Client: The target is a DUF2218 domain-containing protein from Corynebacterium.

Target sequence: MTGEAFGNSTARVATERPARYAKQLVSHFGAHTEGHWSADEGRGAFSFIGEGAGAENPKRAFDGRVNVSLVTAEAMLLIHVEGPEALIPRFEQVVGSHLVRFGAKDGLTVSWRRGNGEEGSTQTAQEELLG

Starting nanobody: QWQLVESGGGLVQAGGSLRLSCTASGRISSNSDTGWYRQTAGNEREWVAFIGPSGYKTYADSVKGRFTISRDNAKNTVYLQMNSLKPEDTAVYYCARDPDPGGISEDFPYWGQGTPVTVSS

The predicted pose of the binder on its target:
Amino acid sequence: MTGEAFGNSTARVATERPARYAKQLVSHFGAHTEGHWSADEGRGAFSFIGEGAGAENPKRAFDGRVNVSLVTAEAMLLIHVEGPEALIPRFEQVVGSHLVRFGAKDGLTVSWRRGNGEEGSTQTAQEELLG
Amino acid sequence: QWQLVESGGGLVQAGGSLRLSCTASGRISSNSDTGWYRQTAGNEREWVAFIGPSGYKTYADSVKGRFTISRDNAKNTVYLQMNSLKPEDTAVYYCARDPDPGGISEDFPYWGQGTPVTVSS
């Protein structure tokens, strides 16, 4: 299915440990993809690759690819997600929920701003703990 | 502790409809992935529908346009509306849930006991 609209979403996560969390995200999601982390550049990336309608696990039964990039700054982790527009909300949730779990003791909040102007999602440690 | 209970199965004529329900006995995380699977005698279970916490949905090609998955978080319930049923849809239907949305590569850890559906010609 070519020609699908592509979109993006960005989260700016306030944290005193942006490199720690960026490295942790790349380690978790990038083990089976082309993930990388560069401490010298303060940058990382990984991807989610769909297996289409023939996937054995429906969690991977999507078309296309979602790319995630990470940039560290002073007291901030910048996360950018891009791919087919229909997949953006899902992968905001996947990435954001993992980060808030990793940083539960820091009380992290991940709020997304979408490039298409729609309200992005938010993940918090309180929501994850309440189950 | 999660226990999943499917209901809504039964005998229906071809062309008819059924709505299956999958209710969790404990509190459901808003981040749960849910899948509906079906199994015929002598075959492995196959997924037919999926819904994630963001509302993202996908369907197996064999049921696209006929089945609809939906969720009611207040009732801890995921539904599978099955329309235009065919004899080939006869199976035991199972729901499966993963409360950890980061399990994109993992199998579903929690399964219901199944609800049988028979579609007669």

Consultant: All structures and effects of substitutions here are inferred from computational predictions, not measured.

Client: What do D100W and F108R in the nanobody's CDR3 do in the first round?

Consultant: They are expected to reduce affinity sharply, so the starting design remains the parent sequence. W100 trades a salt bridge with target R101 for packing against target H98, R101 and F102. R108 loses the phenylalanine's contacts with target P58 and K59. A positive charge near that lysine may be costly, though the two effects cannot be separated.

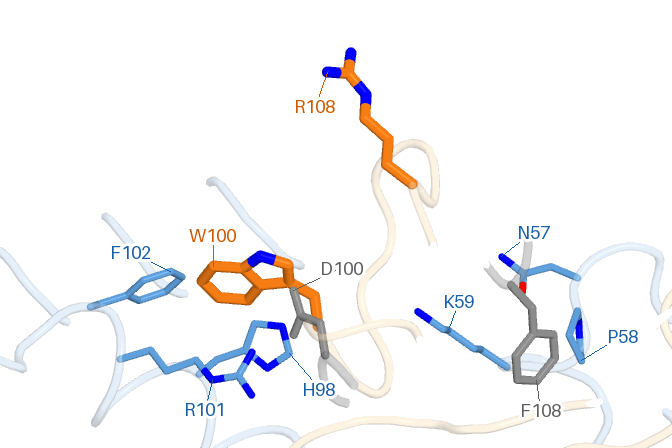
D100W and F108R near target P58, K59, H98 and R101, with old side chains gray, new ones orange and target residues blue. These views use one predicted model apiece and draw its polar contacts as dashes; the text goes by what most predictions agree on, which may be fewer bonds.

Client: What about R27L in CDR1 with I104Y in CDR3?

Consultant: Predicted binding is unchanged, and neither is kept. L27 gives up the arginine's contacts with target L130 and G131. Where I104 lies against target K59 and F91, the tyrosine meets target H32, T33, F48 and R60 and hydrogen-bonds to the target's I49 backbone. Gains and losses may cancel.

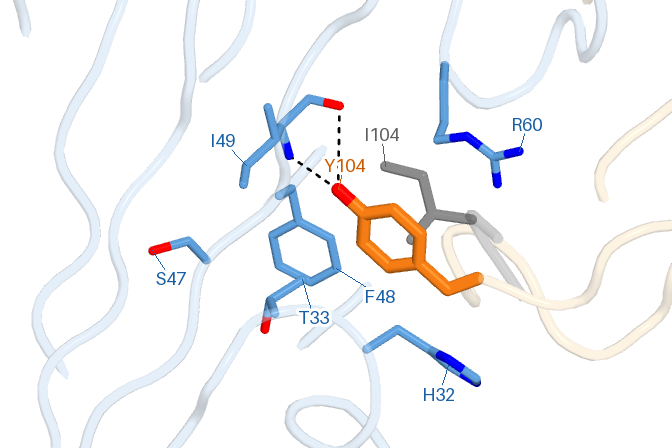
I104Y near target H32, T33, F48 and R60, with the old binder laid onto the new pose.

Client: And N31L in CDR1 with I104Q?

Consultant: This pair is predicted to be neutral, so the parent sequence stays. L31 exchanges a hydrogen bond to target Q93 for packing against target S97. Q104 loses the isoleucine's packing but makes a backbone hydrogen bond to target R60. Both positions seem to allow some variety.

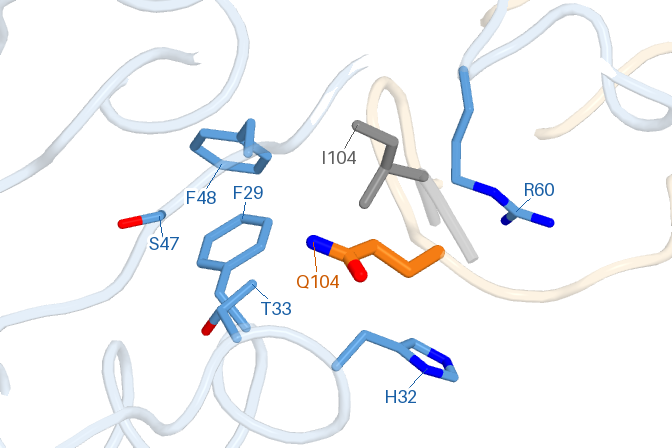
I104Q near target F29, F48 and R60, with the old binder superposed on the new pose.

Client: How does S54K in CDR2 fare with E106L in CDR3?

Consultant: Predicted binding is greatly reduced. In the parent sequence, S54 rests against target R90, and the E106 backbone hydrogen-bonds to target N57 and K59. The variant cannot be placed reliably, so its contacts are unknown. Adding a positive charge and removing a negative one plausibly suits this basic surface poorly.

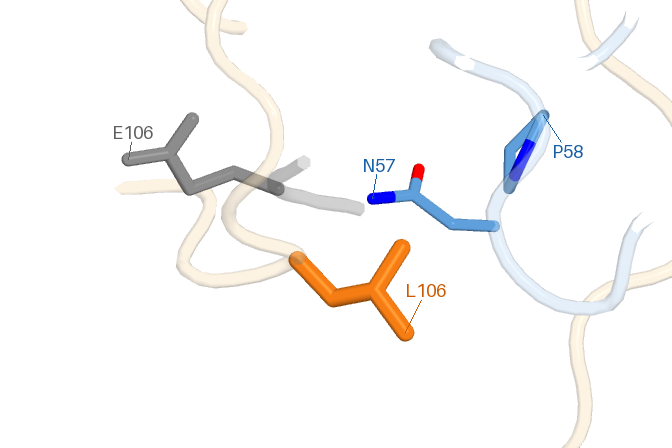
E106L beside target N57 and P58.

Client: What happens with S30T in CDR1 and P101D in CDR3?

Consultant: The combination is computed to be unfavorable. Position 30 makes no lasting target contact either way. P101 only grazes the target helix around V94 and H98, whereas D101 forms a salt bridge with target K59. The nanobody shifts, Y37 leaves target P58, and D100 switches from target R101 to R90. The new charge pair may come at the expense of the overall fit.

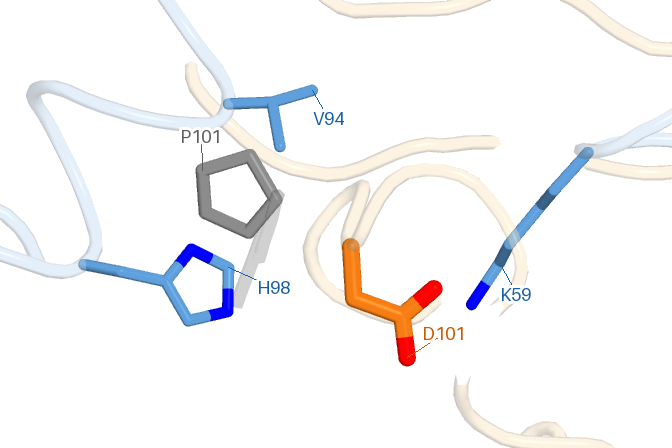
P101D near target K59, V94 and H98, with the old binder laid onto the new pose.

Client: What does D100Y do alone?

Consultant: It is predicted to be neutral and is not retained in this round. The salt bridge with target R101 gives way to tyrosine packing against the same residue. Aromatic rings pair well with arginine, so this may be an even exchange.

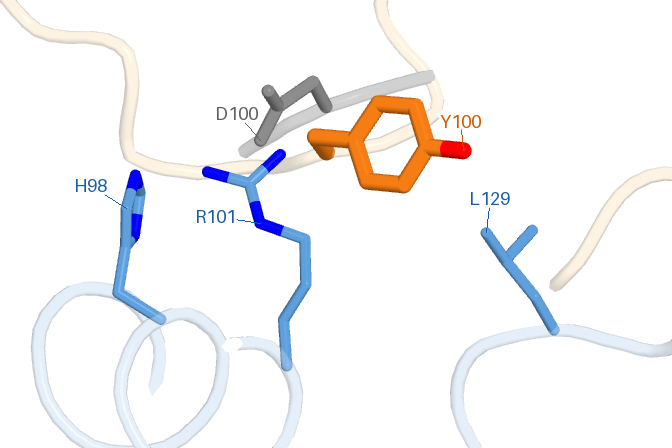
D100Y beside target H98, R101 and L129.

Client: Suppose S29H in CDR1 is paired with S54R?

Consultant: That is predicted to be strongly deleterious, and no dependable pose emerges. S29 has no stable contact to lose, while S54 sits against target R90. As in the S54K round, repulsion from that arginine is a reasonable suspicion, but neither basic substitution appears alone.

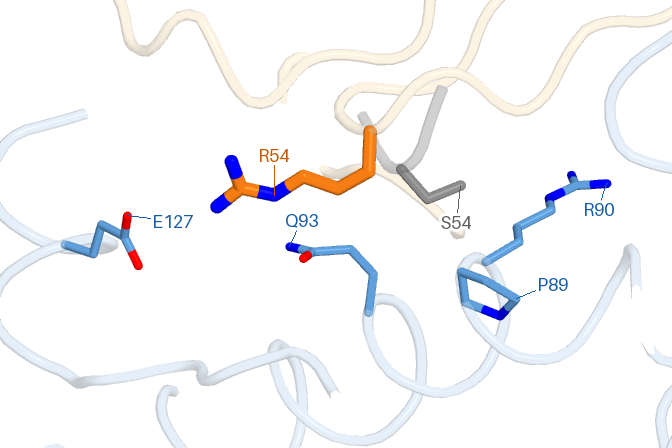
S54R near target P89, R90 and Q93, with the variant laid onto the earlier design's pose.

Client: What about D100E?

Consultant: Predicted binding stays about the same. The longer acid lies against target R101 without the salt bridge, and I104 gains contact with target R60. That bridge appears dispensable, and the parent sequence is still the starting one.

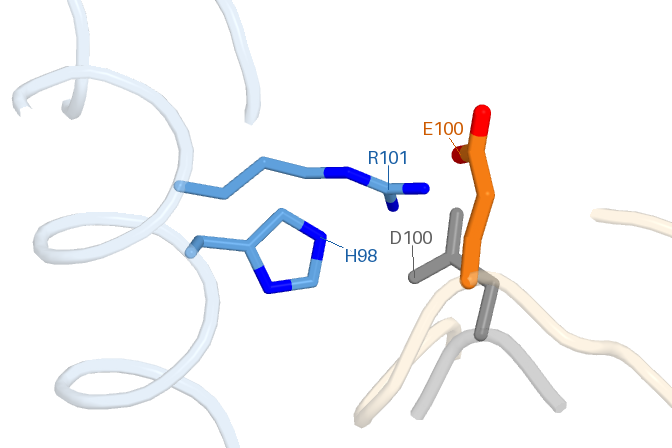
D100E beside target H98 and R101.

Client: And P53G in CDR2?

Consultant: It is expected to enhance affinity and enters the parent sequence. Glycine gives up most of the proline's contact with target Q93, and D100 loses its salt bridge. Elsewhere, W47 gains packing against target A53, T58 against target A61, and P101 against target Q93. Removing the rigid proline may let the surrounding residues settle more comfortably.

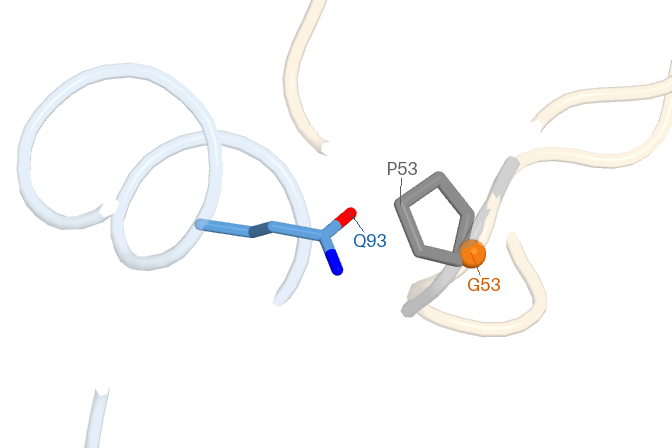
P53G beside target Q93.

Client: On that background, what comes of G52A in CDR2 with D100Y?

Consultant: Predicted binding is improved, and both are carried forward. A52 reaches target R90, where glycine has no steady contact, and Y100 packs against target R101, which the aspartate now only brushes. Both plausibly fill gaps. The earlier neutral result for D100Y points toward the alanine, but the background differs, so the credit remains uncertain.

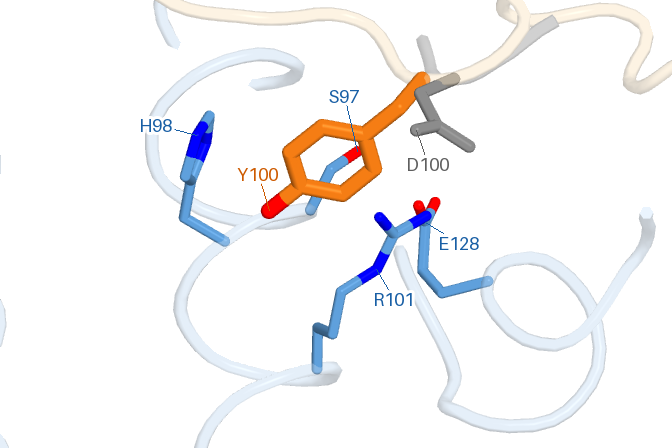
D100Y among target S97, H98, R101 and E128.

Client: How about S54L with S105D in CDR3?

Consultant: Together they are computed to be neutral, and the parent sequence stands. L54 touches target P89 and Q93 but loses the serine's contact with target R90. D105 swaps a hydrogen bond and packing with target H32 for a salt bridge with target R60. Since leucine fits at 54, charge seems a likelier problem than size for lysine and arginine there.

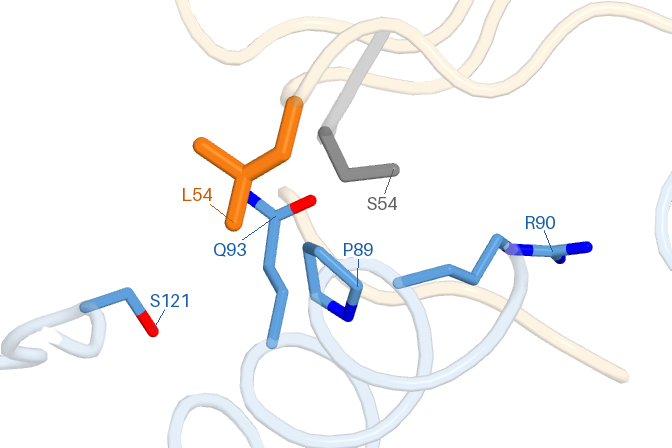
S54L beside target P89, R90 and Q93.

Client: What is the effect of P101L?

Consultant: Affinity is expected to hold level, so proline stays. Leucine packs against target S97, H98 and R101, on a helix that proline hardly reaches. However, Y100 loses its contact with target R101, so one neighbor may simply be replacing the other.

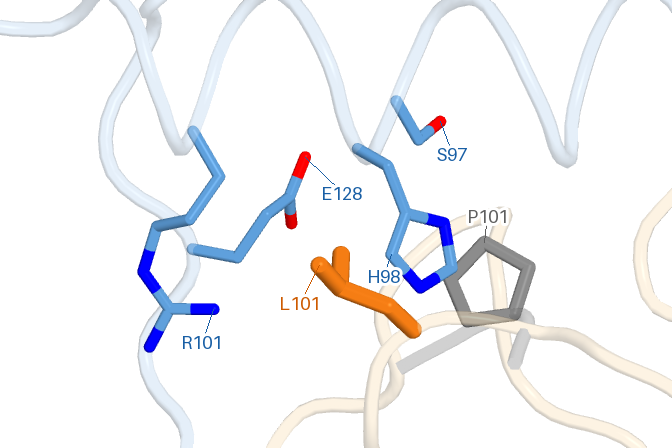
P101L beside target S97, H98 and R101.

Client: And F50D in CDR2 together with S105D?

Consultant: These are computed to be highly unfavorable, leaving no trustworthy pose. In the parent sequence, F50 lies against target P58, K59 and R90, and S105 contacts target H32. S105D is tolerated alongside S54L, so suspicion falls on F50D. A small acid probably cannot replace the ring's broad packing surface, even between basic residues.

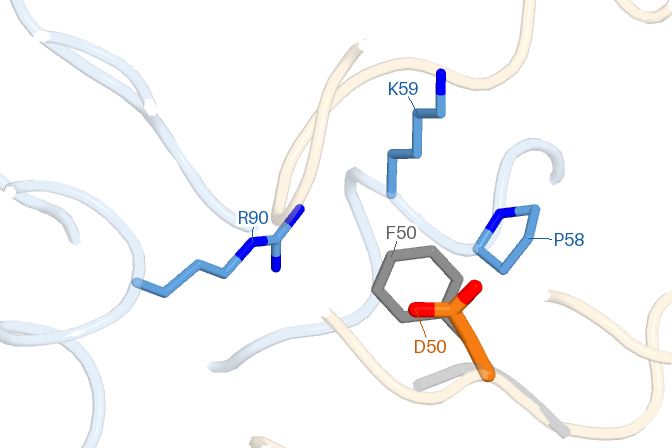
F50D near target P58, K59 and R90, with the variant superposed on the earlier design's pose.

Client: What do Y59L in CDR2 and G102T in CDR3 do?

Consultant: They leave predicted binding unchanged and are not adopted. The nanobody's Y59 has only a glancing contact with target A53, which leucine lacks. G102 skims target V94 and H98, while threonine hydrogen-bonds to target K59. The contacts do not explain why that bond brings no net gain.

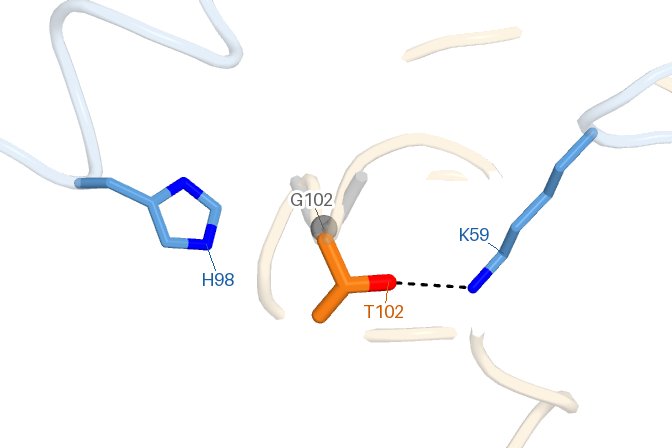
G102T beside target K59 and H98.

Client: How does the round with S29A and Y56G turn out?

Consultant: A large drop in affinity is expected. Position 29 loses only a faint contact with target E127. In CDR2, however, glycine removes a ring that packs against target F62, L87 and R90. Uncovering that largely hydrophobic patch is the likelier cause.

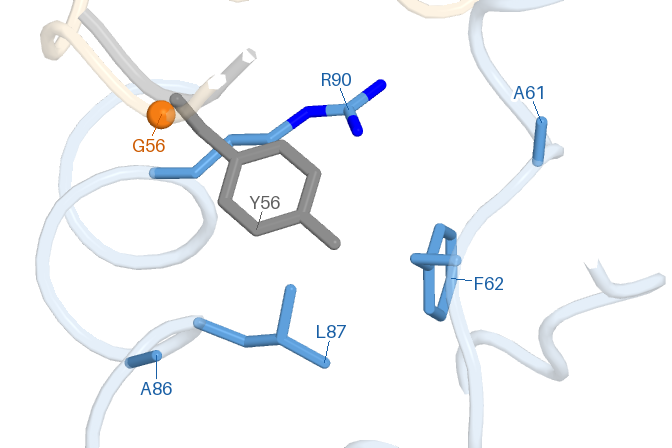
Y56G beside target F62, L87 and R90.

Client: What about S29H with S105Y?

Consultant: The pair is predicted to be beneficial, and both join the parent sequence. H29 packs against target E127, which serine scarcely reaches. Y105 gives up the hydrogen bond to target H32 but nestles among target F29, H32, F48 and R60, and I104 also gains contact with target F29. A ring plausibly suits this aromatic cluster, though either substitution could contribute.

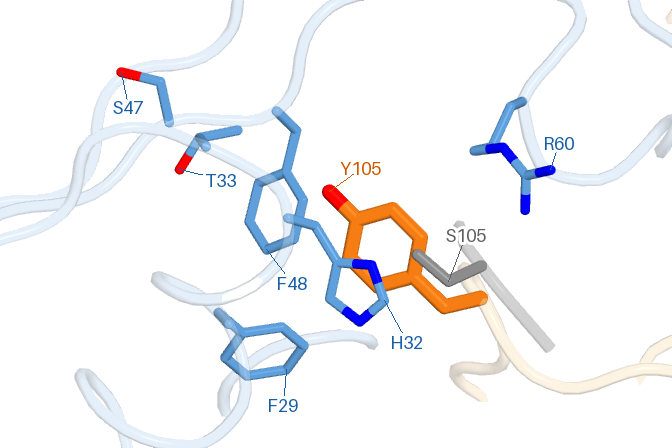
S105Y among target F29, H32, F48 and R60.

Client: What does H29K do from there?

Consultant: It is predicted to be neutral, so histidine stays. Lysine loses the packing against target E127 and only grazes target Q126, forming no salt bridge despite the nearby acids. The histidine's contact seems to matter little.

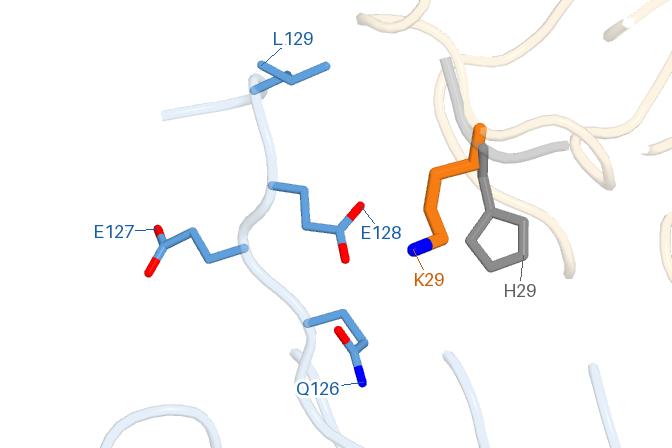
H29K near target Q126, E127 and E128.

Client: And H29P?

Consultant: Predicted binding is essentially unchanged, and the parent sequence is kept. Proline packs against target L130 instead of E127, while T58 regains packing against target A61. Such different residues serve equally at 29 that Y105 looks the likelier source of the gain it shares with H29.

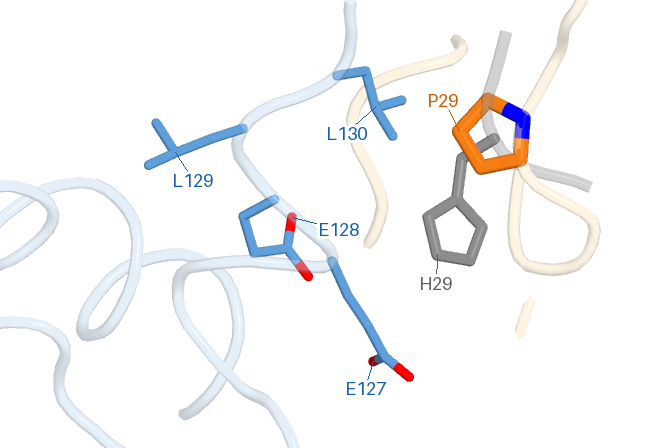
H29P near target E127, L129 and L130.

Client: Which design is best overall?

Consultant: The one carrying S29H, G52A, P53G, D100Y and S105Y. Its predicted binding is greatly improved over the start, and its interface is modelled with confidence.

Final nanobody: QWQLVESGGGLVQAGGSLRLSCTASGRIHSNSDTGWYRQTAGNEREWVAFIAGSGYKTYADSVKGRFTISRDNAKNTVYLQMNSLKPEDTAVYYCARDPYPGGIYEDFPYWGQGTPVTVSS

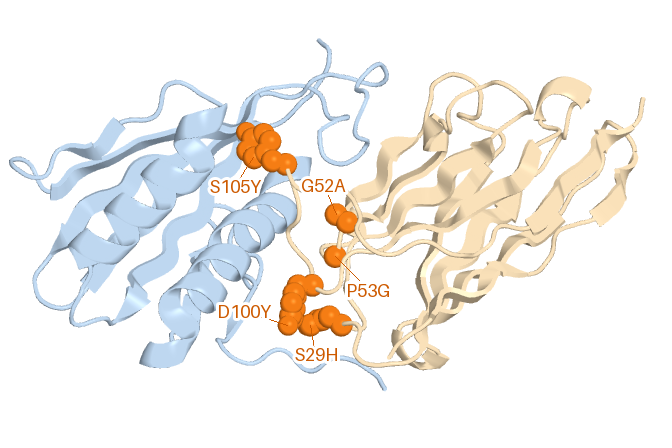
The whole final complex, with the target pale blue, the binder pale orange and side chains that differ from the start as orange spheres.

Client: So what does this target want from a binder?

Consultant: The predictions favor aromatic and hydrophobic packing across a surface rich in basic residues. In CDR2, that means F50 against target P58, K59 and R90, and Y56 against target F62, L87 and R90, with small residues at 52 and 53 between them. Framework residues Y37 and W47 also cover target P58.

In CDR3, they favor I104 and an aromatic residue at 105 against target F29, F48 and R60, although earlier paired substitutions tolerate tyrosine or glutamine at 104. Target K59 is held by a salt bridge from D98, a backbone hydrogen bond from E106 and packing from F108. Nanobody position 29 is permissive, and 100 accepts an acid or tyrosine beside target R101.

The predictions argue against stripping the rings from nanobody positions 50, 56 or 108, placing a positive charge at 54, or putting an acid at 101, and they leave leucine at 106 suspect. Each of these warnings rests on paired substitutions. An added salt bridge or hydrogen bond does not reliably improve predicted binding, so preserving the packing comes first.